Side-chain replacements in an antibody Fv against a transposase domain

The target is a transposase IS111A/IS1328/IS1533 N-terminal domain-containing protein from Planctomycetia.

Target sequence, whose residues carry no prefix: MEFTMSARSDAACFVGIDLHKDTLTACTIAAKGGEITYRKIACVAREKVREFLANLPRPSVVAIETVGFYRWLWTEAELVVDQVLLADARGA

Starting Fv, numbered sequentially along its heavy (H:) and light (L:) chains: VH: EVQLVESGGGLVQPGGSLRLSCAASGYTSSNYEMNWVRQAPGKGLEWVGRIESPPGVTQYSGKFKGRFTISADTSKNTAYLQMNSLRAEDTAVYYCARYMIVKGLLSVVWGQGTLVTVSS VL: DIQMTQSPSSLSASVGDRVTITCRSSQSISYINGYNLLEWYQQKPGKAPKLLIYKASRLQSGVPSRFSGSGSGTDFTLTISSLQPEDFATYYCFQLGFYTDTFGQGTKVEIK

Modelled complex:
Amino acid sequence: MEFTMSARSDAACFVGIDLHKDTLTACTIAAKGGEITYRKIACVAREKVREFLANLPRPSVVAIETVGFYRWLWTEAELVVDQVLLADARGA
Amino acid sequence: EVQLVESGGGLVQPGGSLRLSCAASGYTSSNYEMNWVRQAPGKGLEWVGRIESPPGVTQYSGKFKGRFTISADTSKNTAYLQMNSLRAEDTAVYYCARYMIVKGLLSVVWGQGTLVTVSS
Amino acid sequence: DIQMTQSPSSLSASVGDRVTITCRSSQSISYINGYNLLEWYQQKPGKAPKLLIYKASRLQSGVPSRFSGSGSGTDFTLTISSLQPEDFATYYCFQLGFYTDTFGQGTKVEIK
């Protein structure tokens, strides 16, 4: 993934979100210890996506893949997380 | 370069129906987002609704819910606005628009608009 | 739906003037993180709208720095610090949220 902006240095976690068809996959990396967790959420389950984002350790940074921009996910993230990065996806 | 082209506008009698199309070209993706916005002559912009795919969720302004239906055919890169029970106040230029990332920057792309005239 | 009310509905101004347009939402559009998904658009006759400002205060790429946006909650402002001949147009605020989106009714800026 490429980013047009750098992540804020005080982030408690960094999340990479990849959407494929009707699911999203979130990869969360904790700033302390570097623990990596994965979660899949159905795109129709907007409430679960919103809950996931709202419960992230703060300050949270979310990077969204930009191939075929997903306006709904951008809106969901911008309203609840501390920084959203829009990145270009380079093939799968 | 992404372009949006609306079509299907024209003259229709009150109570009639019309389907507008919005064809996207210049950038094709399996993820799809399209908004419909209208503007009556000499009046302001009015958001009609949108479709987002995946997963195919639609949202409508409360004013149009029940009379207007938005759909898409992703194989044709085309969104549709089905308008039923048309009234004179539905006379407007209808635009489609979407958010995009262009060279890493957020952008909004608009079509040229298609005129719908509802007259008795 | 959230209603967006702009003020004034129209104004007359001269080149070089400072112009201020306000937009008020029927309910707060601020969320827990303090962000406001509010946009400002410019529209000239016969043309599609052009995005000027997003997230209430962020200047869109390619838009002159004389344009600025401010506000939060229910009250938002677009300011043009020194009006130029190409700025005579109609301006709209637009709110984005989890559900429905809404335009303000518009503010026409005319040459005095």

All structures and outcomes here are computed, and none has been confirmed by experiment.

The first variant, combining H:E52R, H:Y99Q and L:Y31R, is predicted to grip the target less tightly than its parent, the starting design. In the parent, H:E52 forms a salt bridge with R46, H:Y99 lies against R71 and W74, and L:Y31 touches L79. The variant cannot be placed reliably. Arginine facing R46 would turn attraction into repulsion, although losing either aromatic ring could also matter.

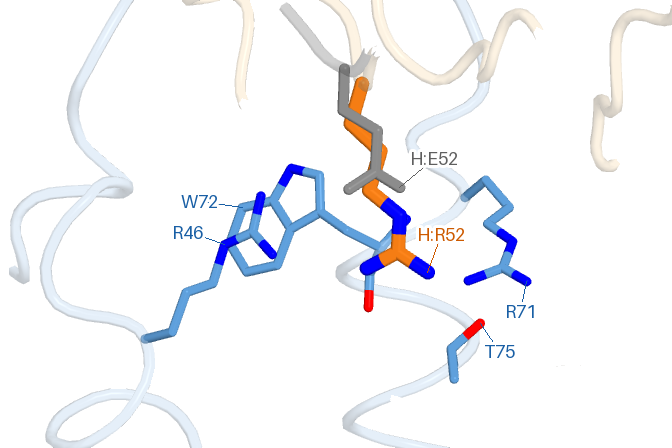
H:E52R overlaid on the parent's pose near R46, R71 and W72, with the old side chain gray, the new one orange and target residues blue. The close-ups each come from a single predicted structure, whose polar contacts are dashed; the text goes by what most predictions agree on, which may be fewer bonds.

Given L:N33D, predicted binding drops. The asparagine in CDR-L1 hydrogen-bonds to the backbone of V81, whereas the variant has no dependable binding mode. Aspartate is similar in size, but its side chain cannot donate a hydrogen bond, and its charge may be unwelcome near D82.

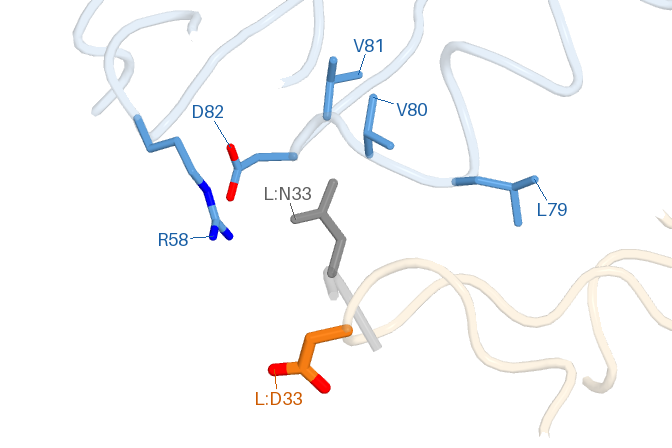
L:N33D overlaid on the parent's pose near V80, V81 and D82.

With H:S29R, computed binding comes out about equal to the parent's. The serine only grazes V67 and G68. Arginine rests against V67, while elsewhere the hydrogen bond from L:N33 to V81 disappears. The added contact brings no net benefit, and the parent is retained.

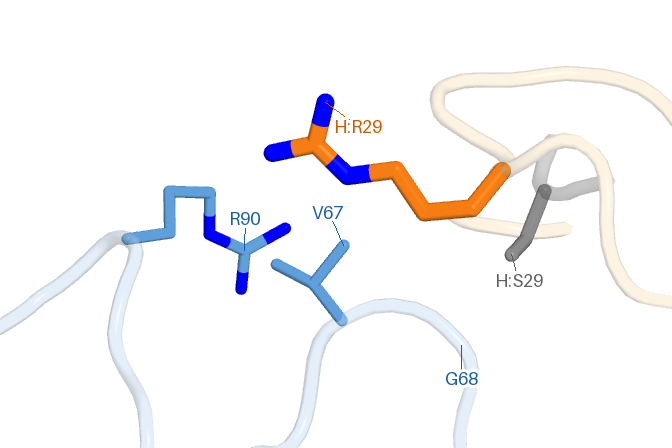
H:S29R beside V67, G68 and R90.

Modelled binding strength for the variant with H:R50K and L:L37S seems lower than for the parent. H:R50 lies against R71 despite their like charges, and L:L37 covers T75, E78 and L79. The variant's position is uncertain. Lysine keeps the like charge and serine gives up nonpolar surface, but their effects cannot be separated.

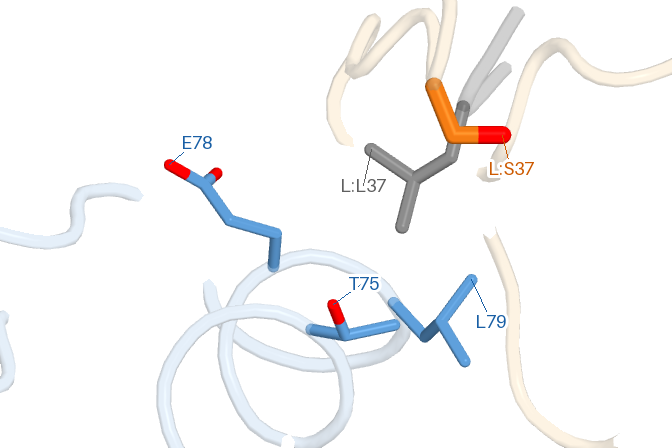
L:L37S beside T75, E78 and L79.

Applied together, H:N31Y and L:L96F are predicted to be detrimental to binding. H:N31 hydrogen-bonds to the F69 backbone and touches Y70, while L:L96 meets R71 and W74. No reliable complex emerges, perhaps because aromatic rings crowd sites that smaller side chains already fill.

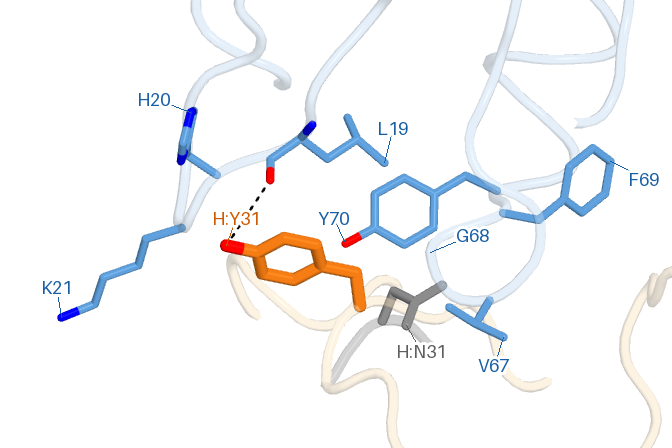
H:N31Y beside G68, F69 and Y70.

The H:P55T form is expected to hold the target less tightly. Proline in CDR-H2 sits against V44, and the threonine variant finds no settled orientation. Because proline restricts the backbone, its loss may loosen the loop as well as alter that contact.

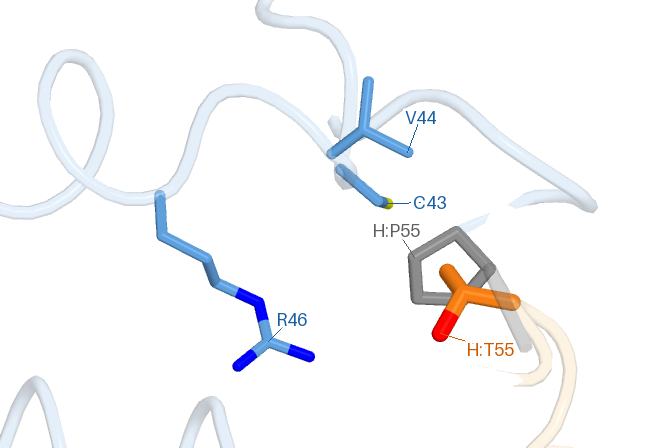
H:P55T overlaid on the parent's pose near C43, V44 and R46.

Given L:N33H, predicted binding rises sharply. Histidine exchanges the asparagine's contacts with V81 for contacts with R58 and V80. L:Y31 also reaches V80, and H:K103 and H:L105 engage T4, although H:I101 leaves T66. A ring that is usually neutral may suit this site by offering more surface without aspartate's charge. This variant becomes the parent.

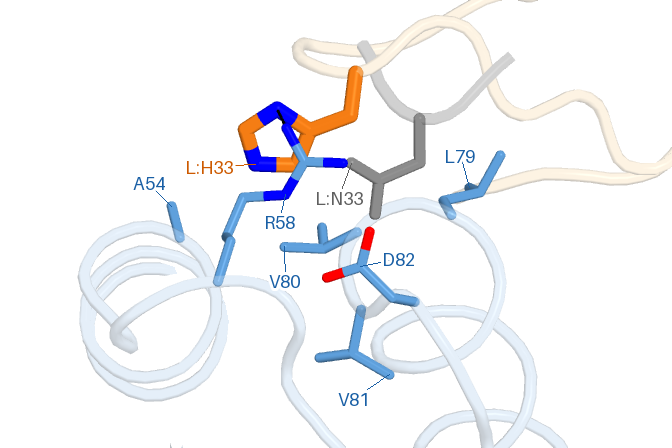
L:N33H beside R58, V80 and V81.

With H:P54M, computed binding comes out far weaker than the parent's. The proline only brushes Y70, yet the methionine variant cannot be positioned with confidence. So slight a contact does not explain the loss, which may instead involve the shape of CDR-H2 in this parent.

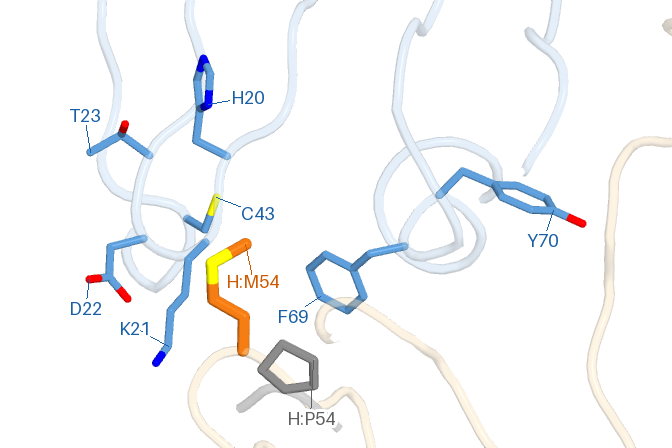
H:P54M beside H20, K21 and Y70.

Predicted binding strength for the variant with H:T28R, H:L105V and L:Y31W is lower than for the parent. H:T28 hydrogen-bonds to R90 and H:L105 touches T4, but neither replacement keeps a steady contact. Tryptophan retains L79 while losing the tyrosine's contacts with R50 and V80. New contacts elsewhere with W74 and E78 apparently do not compensate.

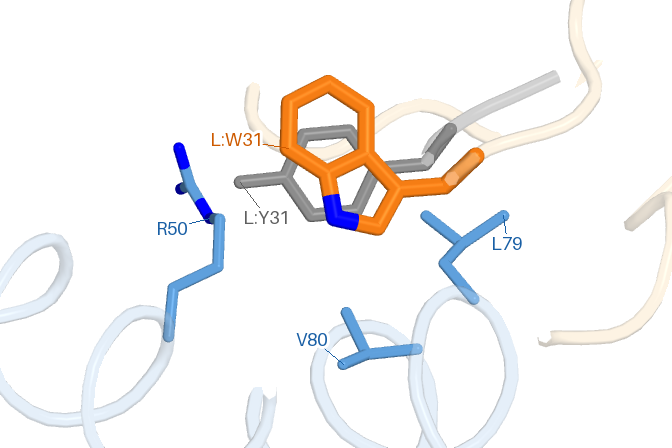
L:Y31W beside R50, L79 and V80.

Applied as a pair, L:K55R and L:F98L are predicted to be strongly detrimental. Arginine preserves the lysine's salt bridge with E78 but not its hydrogen bond to that residue's backbone. Leucine keeps E76 and L79 and trades R50 for T75. CDR-L1 also loses contacts with A54 and V80. These modest changes do not clearly account for so large a decline.

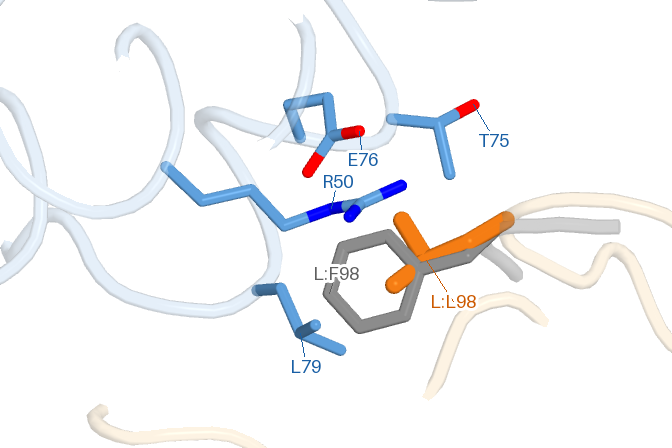
L:F98L beside R50, T75, E76 and L79.

The form carrying H:E33D, H:P54M and L:F98L is predicted to grip the target more tightly. The binder shifts, and H:D33 hydrogen-bonds to the R71 backbone in place of glutamate's salt bridge. H:M54 now spreads across L19, H20 and Y70, with its backbone bonded to W72, while neighbouring H:P55 gains D22 and C43. L:L98 again meets T75, E76 and L79, and adds a backbone hydrogen bond to R46.

Both H:P54M and L:F98L appeared in poorer variants, so their value seems to depend on context. The shorter aspartate may permit a pose that accommodates methionine, but no variant tests it alone. All three are carried forward.

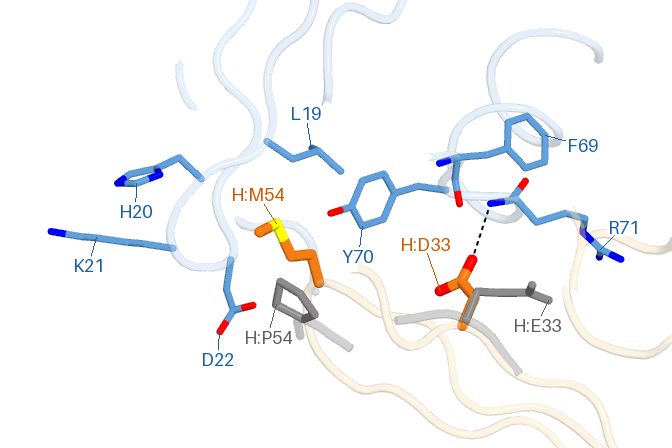
H:P54M and H:E33D near L19, H20, Y70 and R71, with the old binder overlaid on the new pose.

Given H:D33Y and L:K55A, modelled binding drops steeply, and the complex becomes ill-defined. The parent's aspartate bonds to the R71 backbone, while its lysine lies along W74 and pairs with E78. The replacements remove charges that complement the target, and tyrosine adds bulk. Either could be responsible.

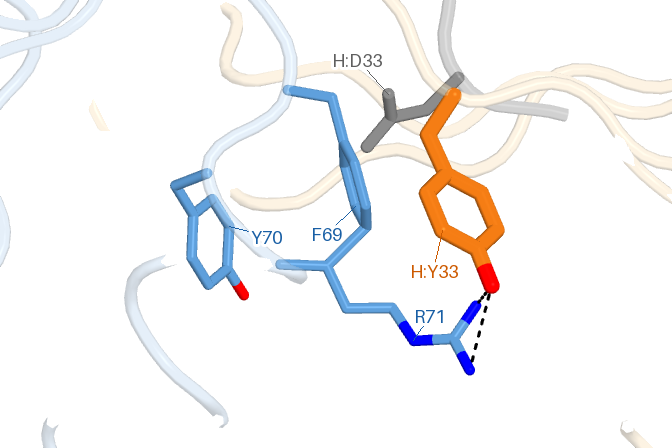
H:D33Y beside F69, Y70 and R71.

With H:I101L and L:I32L, predicted binding comes out stronger than the parent's. H:L101 keeps the isoleucine's contacts with F69 and L86. L:L32 retains V80 and its backbone bond to L79, but exchanges R58 and V81 for A54. L:G34 and L:Y35 gain backbone hydrogen bonds with L79 and E78, respectively. Moving the side-chain branch away from the backbone may help CDR-L1 settle against the helix, though neither replacement is isolated. Both enter the parent.

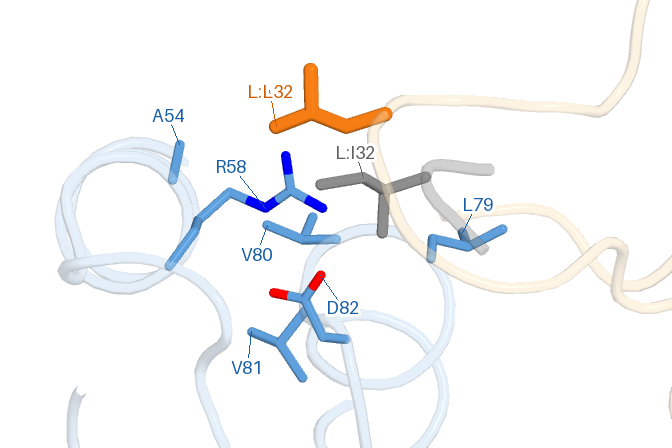
L:I32L beside A54, R58, L79 and V80.

Computed binding strength for the variant with H:D33S and L:L37V seems far lower than for the parent, and its placement is unreliable. Serine may fail to reproduce aspartate's bond to the R71 backbone. Valine, though nonpolar, may be too short to span W74, T75, E78 and L79 as leucine does.

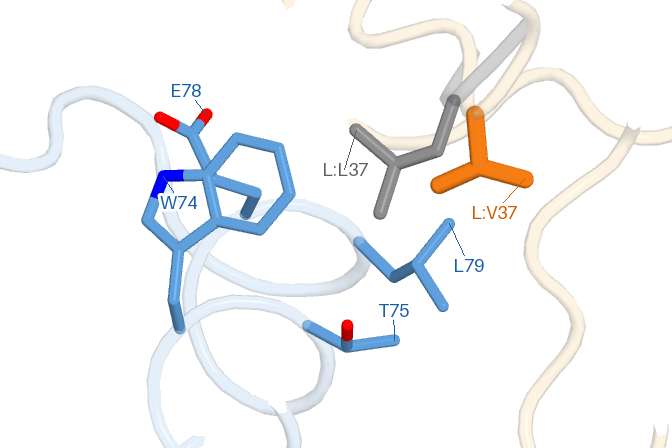
L:L37V overlaid on the parent's pose near W74, T75, E78 and L79.

Applied together, H:V57R and L:Y99P are predicted to be detrimental to binding. H:V57 has no steady contact, whereas arginine brings a positive charge against R46. Proline loses the tyrosine's hydrogen bond and close contact with R50. The binder shifts, and H:M54 leaves H20 and D22. Both the repulsion and the lost bond are plausible causes.

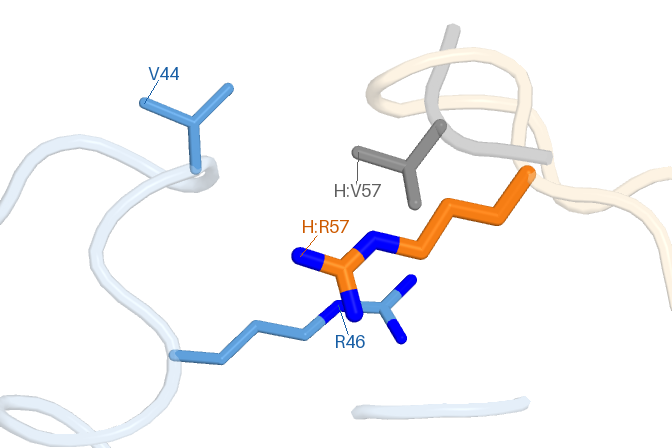
H:V57R beside V44 and R46.

The best design carries H:E33D, H:P54M, H:I101L, L:I32L, L:N33H and L:F98L. It has a confidently modelled interface and is predicted to bind far better than the starting Fv.

Final sequence: VH: EVQLVESGGGLVQPGGSLRLSCAASGYTSSNYDMNWVRQAPGKGLEWVGRIESMPGVTQYSGKFKGRFTISADTSKNTAYLQMNSLRAEDTAVYYCARYMLVKGLLSVVWGQGTLVTVSS VL: DIQMTQSPSSLSASVGDRVTITCRSSQSISYLHGYNLLEWYQQKPGKAPKLLIYKASRLQSGVPSRFSGSGSGTDFTLTISSLQPEDFATYYCFQLGLYTDTFGQGTKVEIK

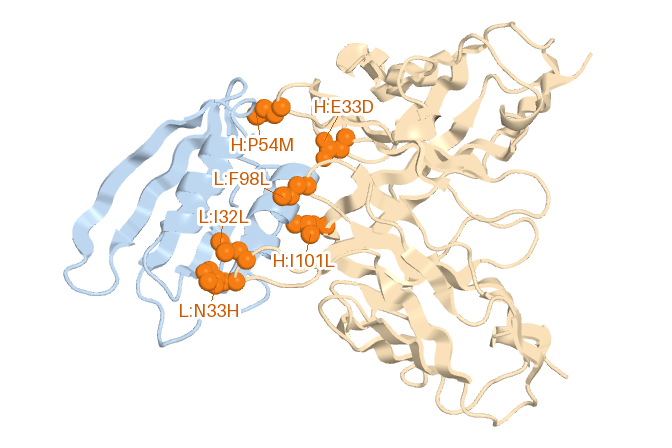
The final complex, with the target pale blue, the binder pale orange and side chains that differ from the start as orange spheres.

The predictions favor a binder that surrounds the target's F69 to V80 stretch. Histidine at L:33, the only gain traced to a single replacement, meets R58 and V80, while leucine at L:32 and the adjoining backbone follow the end of the helix. Nonpolar side chains at H:101 and H:106 cover F69, L86 and W74, and leucines at L:37 and L:98 flank L79. Proline suits H:55, whereas methionine at H:54 is favored only in company with H:D33 and L:L98.

The favored polar contacts pair H:E52 with R46, L:D101 with R71, L:K55 with E78 and L:Y99 with R50, while H:N31 and H:D33 bond to the target's backbone. The predictions disfavor aspartate at L:33 and threonine at H:55. With less certainty, since these changes came in combinations, they also argue against positive charge near R46, a shorter side chain at L:37, and aromatic bulk at H:31, H:33 or L:96.